Biochemist: The target is the archaeal signal recognition particle 19 kDa protein, or possibly one domain of it. Where does the nanobody sit?

Structural biologist: Across two helical stretches and their adjoining loops, on a hydrophobic patch bordered by polar side chains. All structures and outcomes here are computed, not measured.

Biochemist: Numbering runs sequentially along each chain, without an antibody scheme.

The target sequence is MSDKRVVIWPTYLDKRASRKEGRRVPRRLSVKSPKLDEIRKALEKLGFEPEIESDKAYPRRWWEGGGRITVQNVNSKGELLRAVAMKIKEMRSQ

The starting nanobody, our current lead, is DVQLQESGGGLVQAGGSLRLSCAASGSFFGPILAGWWRQAPGKEREFVARIFVGDPRKLADSVKGRFTISIDSAENTLALQMNRLKPEDTAVYYCFAIDDGFYWGQGTQVTVSS

Predicted starting complex, target first:
């Protein structure tokens, strides 16, 4: 089993980001300004084991700071990102 | 729109078994992620098990070795086989699915008597 963890930057899920700025989820499935804690909670609720790395910054948006999440390796990173985005939407609709 | 309906709950003695089923209706089968959560009285919903496309199934530590999750794509159903049930497994069990939205079932009561 691979020891490599998947890195999830908040910009990957951010509806306000262009794909050039780092969005990796279709805009219609993305969320506005996803918070690090929302990503962590979504992953935990879906049965993953995330870790927060608070001192990292995404290169193309370094001025925003905010850290990143790592999680166990998965075979489909794109599907993981979509699942997390959908879970955050559900969490926000409470 | 996907609609989810659980079945198979009921009253069972400790040590017994139940099989829950979750039928999906609507236009799509084959979600990215599907699974089961449960909620005991006075507690928040907790994760039980999931299937994530292309990855091994995941079960919560409290049910690992006792519960098995499976999917029948031909019947468009998700199943949870629950063996060696304990009173602490008493809860309403909800299926859920994620594809281009997040969907919950209505829940089915599982009661395990000592």
């Amino acid at each position: 089993m691979s020891d490599k963890r998947v890195v999830i930057w908040p910009t990957y899920l951010d509806k306000r980001a262009s794909r050039k700025e780092g969005r990796r989820v279709p805009r219609r499935l993305s969320v506005k300004s996803p918070k690090l804690d929302e990503i962590r909670k979504a992953l935990e609720k879906l049965g993953f084991e995330p870790e927060i790395e608070s001192d990292k910054a995404y290169p193309r948006r370094w001025w925003e700071g905010g850290g990143r999440i790592t999680v166990q390796n998965v075979n489909s990173k794109g599907e993981l990102l979509r699942a997390v985005a959908m879970k955050i939407k559900e969490m926000r609709s409470q | 729109d996907v609609q989810l309906q659980e079945s198979g709950g009921g009253l069972v003695q400790a040590g017994g078994s139940l099989r829950l089923s979750c039928a999906a209706s609507g236009s799509f089968f084959g979600p990215i992620l599907a699974g089961w959560w449960r909620q005991a009285p006075g507690k928040e919903r907790e994760f039980v098990a999931r299937i994530f496309v292309g990855d091994p199934r995941k079960l919560a530590d409290s049910v690992k070795g006792r519960f098995t999750i499976s999917i029948d794509s031909a019947e468009n159903t998700l199943a949870l086989q629950m063996n060696r049930l304990k009173p602490e497994d008493t809860a309403v069990y909800y299926c859920f699915a994620i594809d281009d939205g997040f969907y919950w079932g209505q829940g089915t009561q599982v009661t395990v008597s000592s």

What about R50->Y in the binder's CDR2? The arginine hydrogen-bonds to the backbone of target L46 and G47 and rests against F48.

Structural biologist: It is predicted to weaken binding greatly, and no reliable pose emerges. Arginine's long reach and multiple hydrogen-bond donors probably suit those backbone carbonyls in a way tyrosine cannot copy.

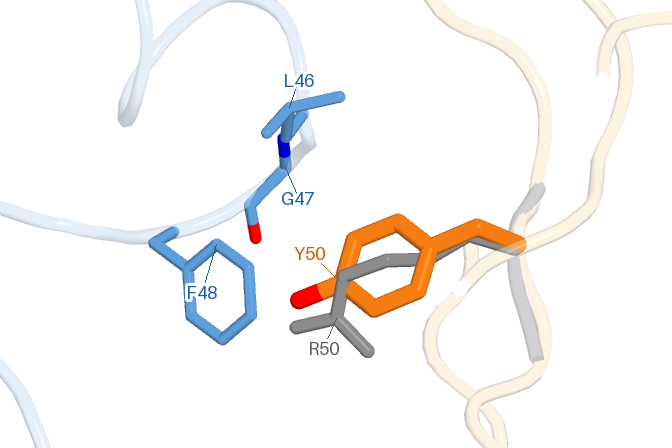
R50->Y overlaid on the earlier pose beside target L46, G47 and F48, with the old side chain gray, the new one orange and target residues blue. Here and below, any dashes link polar atoms that lie close in one sampled model; only those that persist from model to model count as bonds in the text.

Biochemist: And L33->P with F102->S? In CDR1, L33 contacts target L46 and F48; in CDR3, F102 lies against target K87 and E90.

Structural biologist: Computed binding goes down sharply, leaving the placement uncertain. Proline may distort the loop and serine gives up a broad packing surface, but their effects cannot be separated.

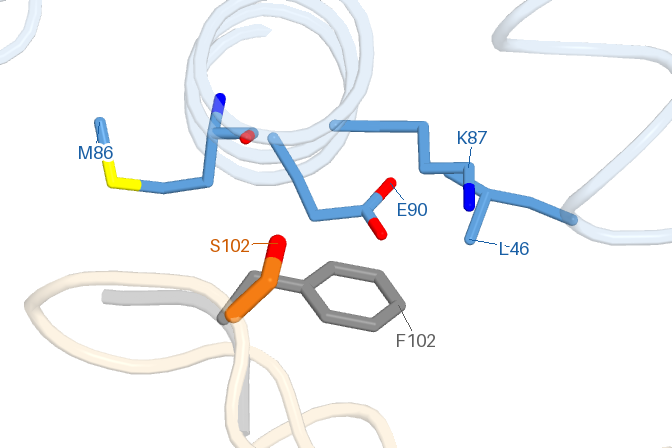
F102->S overlaid on the earlier pose, with target L46, M86, K87 and E90.

Biochemist: Take L33->K with R50->H. Both original residues touch target L46 and F48.

Structural biologist: This design is far less likely to bind, by the model, and has no dependable pose. Lysine may bring charge into a hydrophobic patch, while histidine may fall short of the target backbone.

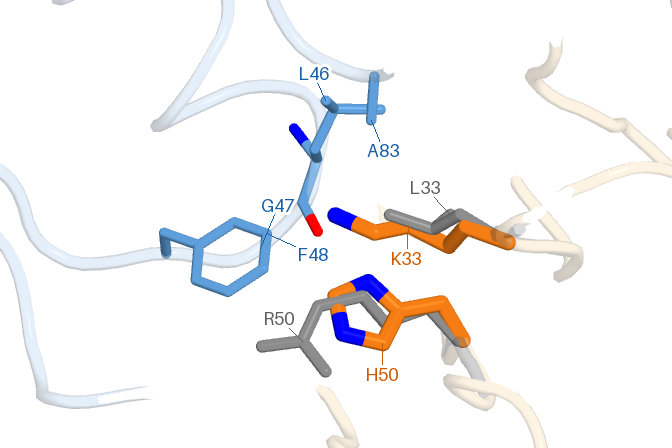
R50->H and L33->K overlaid on the earlier pose, with target L46, G47, F48 and A83.

Biochemist: What of D100->N with F102->Y in CDR3? D100 only grazes target R28, L29 and M86, while F102 covers K87 and E90.

Structural biologist: The modelled interaction gets much stronger, and this becomes the current lead. Y102 packs against target K89 and E90 and hydrogen-bonds to S93, while N100 just brushes L29 and M86. The binder's framework W37 shifts its packing from target K45 to L46. Keeping a ring while adding a hydroxyl plausibly helps, though neither substitution is tested alone.

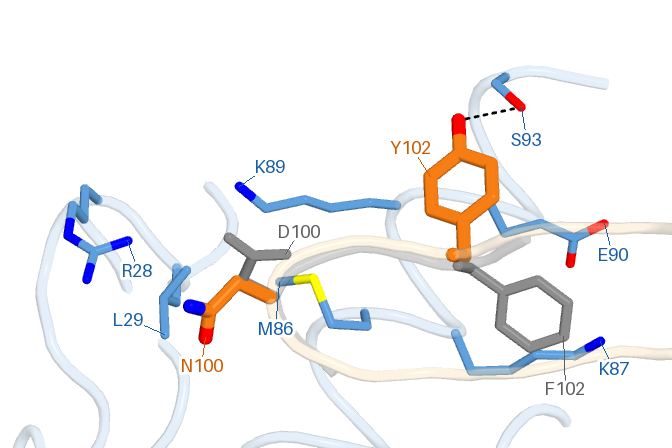
F102->Y and D100->N, with target R28, L29, M86, K87, K89, E90 and S93.

Biochemist: From that lead, how about L33->I with D55->I? L33 touches target L46, and D55 in CDR2 contacts V74 and hydrogen-bonds to N75's backbone and side chain.

Structural biologist: Computed binding drops steeply. I33 still meets L46, and I55 lies against target F48 and V74, but its position no longer bonds to N75. Binder V53 also leaves target E79. Trading polar bonds for hydrophobic contact may be costly, although I33 could contribute too.

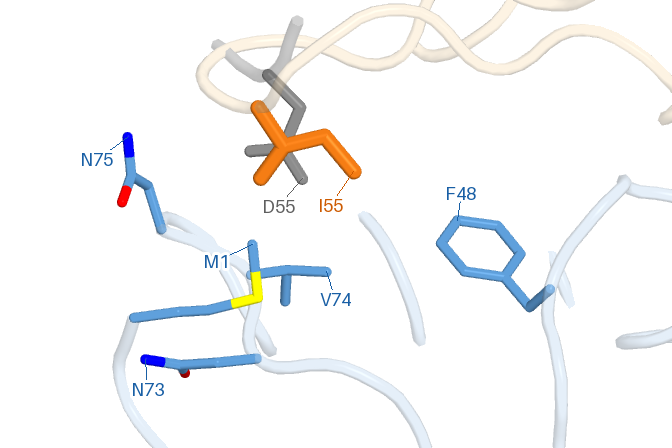
D55->I, with target F48, N73, V74 and N75.

Biochemist: What does D99->R do? This CDR3 aspartate scarcely reaches target M86.

Structural biologist: It is predicted to weaken binding. Arginine hardly touches M86 either, yet binder W37 loses its hold on target K45 and L46. The charge reversal may act indirectly; the local contacts don't explain it.

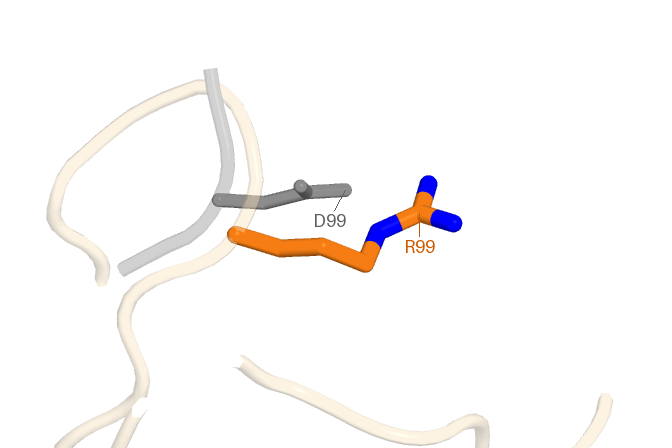
D99->R, with no target residue close enough to draw.

Biochemist: Consider R50->Q with D55->E. R50 bonds to target L46's backbone and packs against F48; D55 engages V74 and N75.

Structural biologist: The modelled interaction gets much weaker, with no trustworthy pose. Glutamine lacks arginine's reach and charge, and glutamate may be too long for aspartate's bonds. Either could be responsible.

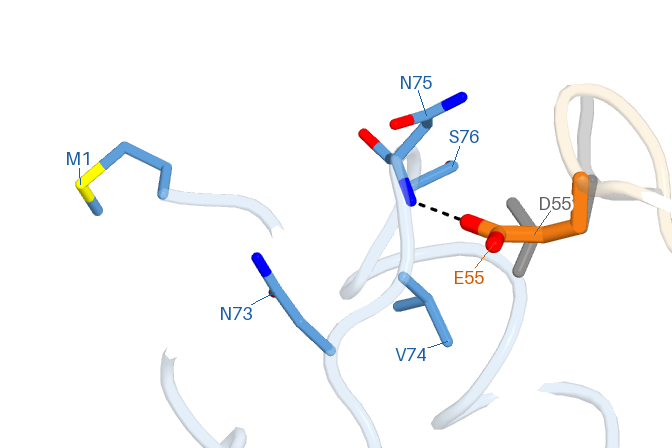
D55->E, with target N73, V74, N75 and S76.

Biochemist: And I32->V with D55->H? I32 in CDR1 leans on target E79 and R82, and D55 has its bonds to N75.

Structural biologist: By the model, this design is much less likely to bind, and its position is unresolved. Valine offers less packing surface and histidine may fit poorly beside N75, but neither is isolated.

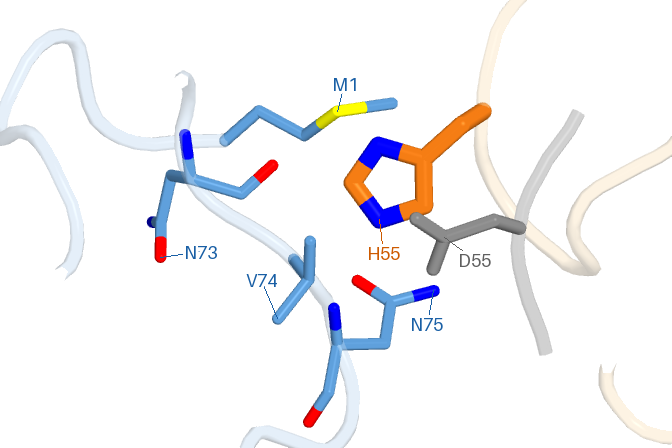
D55->H, with target N73, V74 and N75.

Biochemist: Suppose R50->Q comes with V53->A. R50 holds target L46 and F48, while V53 in CDR2 touches E79.

Structural biologist: Computed binding falls a long way, without a settled pose. Alanine may lose some packing, but every replacement of R50 has accompanied a large drop, making that the stronger suspect.

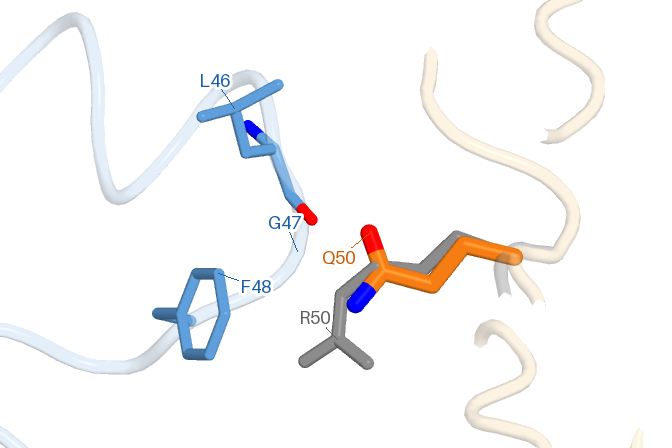
R50->Q overlaid on the earlier pose, with target L46, G47 and F48.

Biochemist: How does I98->V with Y102->R fare? I98 in CDR3 sits against target A83 and M86; Y102 contacts K89, E90 and S93.

Structural biologist: The pair is predicted to weaken binding severely, and no convincing pose appears. Valine may underfill the space, and arginine puts positive charge near the target's lysines, despite the neighboring E90.

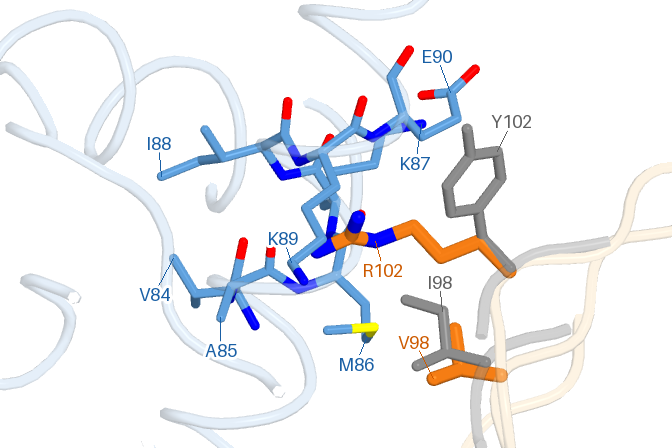
Y102->R and I98->V overlaid on the earlier pose, with target M86, K87, K89 and E90.

Biochemist: What about I98->L with Y102->N, again replacing the residues against target A83 and M86 and against K89, E90 and S93?

Structural biologist: The modelled interaction gets far weaker, and the pose is again doubtful. Leucine branches differently, and asparagine lacks the ring. Both pairs fit a need for an aromatic at 102, though position 98 changes each time.

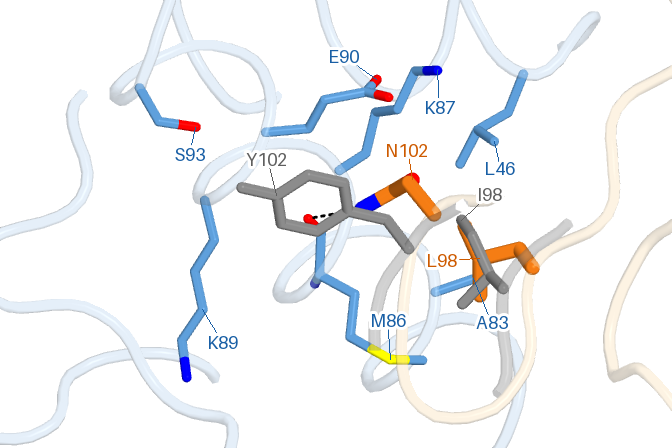
Y102->N and I98->L, with target A83, M86, K89, E90 and S93.

Biochemist: And G54->S in CDR2? The glycine's backbone hydrogen-bonds to target N75.

Structural biologist: Computed binding goes down heavily, with no reliable placement. Glycine may permit a turn geometry or close approach that even serine disrupts.

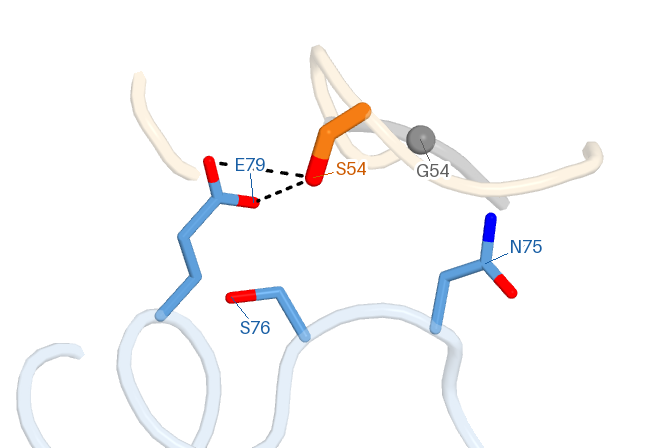
G54->S, with target N75, S76 and E79.

Biochemist: What happens with P56->Q in the same loop? The proline has no consistent target contact.

Structural biologist: This design is more likely to bind, by the model, and becomes the current lead. Q56 hydrogen-bonds to the backbone of target N73 and N75 and packs against N75. Binder K58 gains contact with target G47, while G54 and D55 give up their backbone bonds to N75. Glutamine's amide apparently takes over much of the anchoring of this loop.

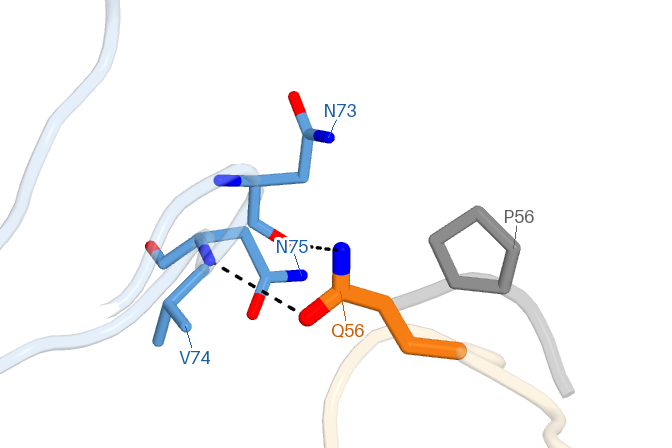
P56->Q, with target N73, V74 and N75.

Biochemist: On that lead, what about F29->L with L33->I in CDR1? F29 makes no lasting target contact, and L33 touches target L46 and F48.

Structural biologist: The modelled interaction gets weaker. Binder L29 stays clear of the target and I33 keeps both partners, but W37 loses target K45 and L46, and Q56 loses its bond to N73. A small shift in seating could be responsible.

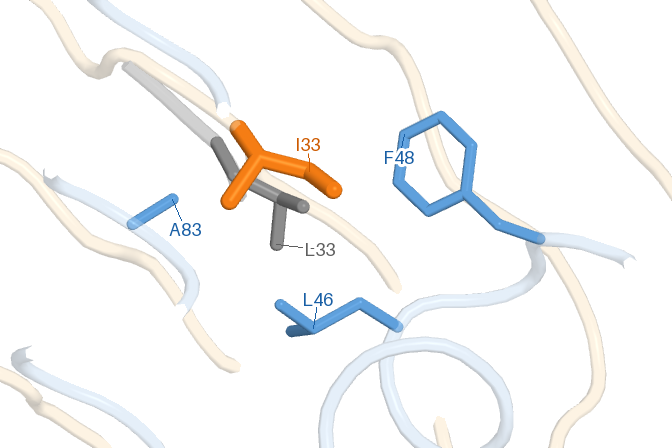
L33->I, with target L46, F48 and A83.

Biochemist: And D55->T, now that D55 has no persistent target contact?

Structural biologist: It is predicted to weaken binding. T55 gains a hydrogen bond to target N75, but binder W37 again loses target K45 and L46, and Y102 leaves K89. Aspartate may help shape the loop, which would fit its other replacements too.

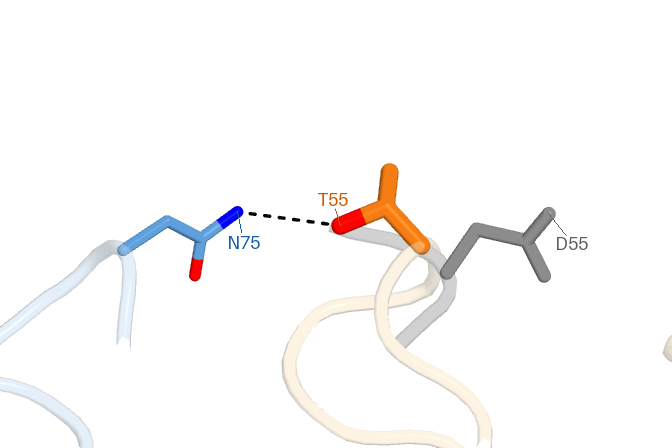
D55->T, with target N75.

Biochemist: What does L33->I do alone, where leucine meets target L46 and F48?

Structural biologist: Computed binding goes down, so this substitution is costly even without a partner. Isoleucine keeps both contacts, yet W37 and Y102 suffer the same losses as with T55. Branching nearer the backbone probably alters how the surfaces fit.

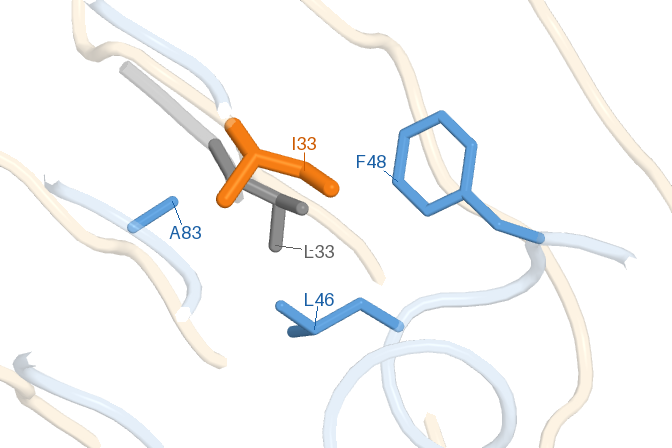
L33->I, with target L46, F48 and A83.

Biochemist: And D99->R with Q56 present? D99 still only skims target M86.

Structural biologist: The design is again less likely to bind, by the model. R99 gains no real contact, and binder W37 slips from target K45 and L46. Both backgrounds favor aspartate, perhaps through charge or loop shape.

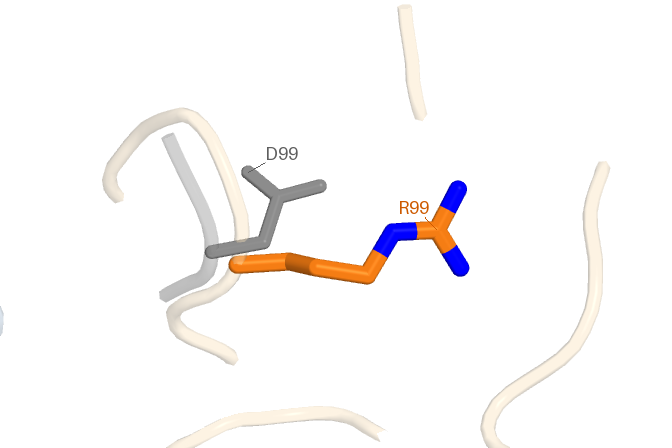
D99->R, with no target residue near enough to show.

Biochemist: Which design is best overall?

Structural biologist: The one carrying D100->N, F102->Y and P56->Q. Its modelled interaction is much stronger than the starting design's, and its interface is confidently predicted.

Its sequence is DVQLQESGGGLVQAGGSLRLSCAASGSFFGPILAGWWRQAPGKEREFVARIFVGDQRKLADSVKGRFTISIDSAENTLALQMNRLKPEDTAVYYCFAIDNGYYWGQGTQVTVSS

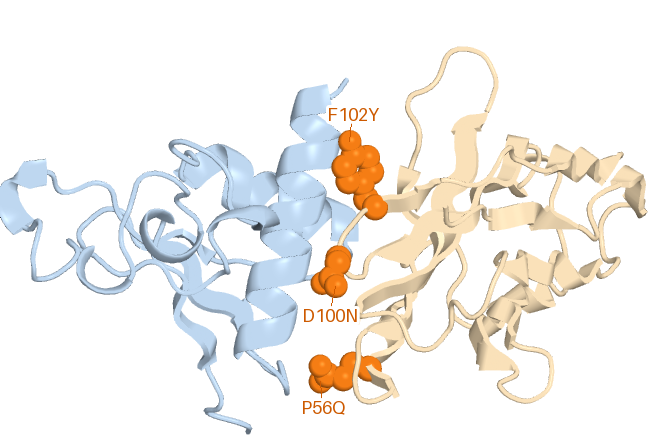
The final complex, with the target pale blue, the binder pale orange and side chains that differ from the start as orange spheres.

Biochemist: So what does this target want from a binder?

Structural biologist: The predictions favor a hydrophobic center with well-placed hydrogen bonds around it. Binder L33, F47, F52 and I98 together cover target L46, F48, V74, L80, A83 and M86, while I32 and V53 rest against E79. Binder W37 and R50 bond to the target backbone from K45 to G47, and K58 forms a salt bridge with target E49. F47, F52, W37 and K58 are never varied, so their roles rest on contacts alone.

At one edge, the predictions favor glutamine at 56 to reach the backbone of target N73 and N75, with glycine at 54 and aspartate at 55. At the other, they favor tyrosine at 102, reaching target K89, E90 and S93, in a design that also carries N100; binder W104 bonds to E90 as well.

They disfavor replacing R50, adding a side chain at 54, isoleucine at 33 and arginine at 99. Losing the ring at 102 also looks unfavorable, though that evidence comes only from paired substitutions.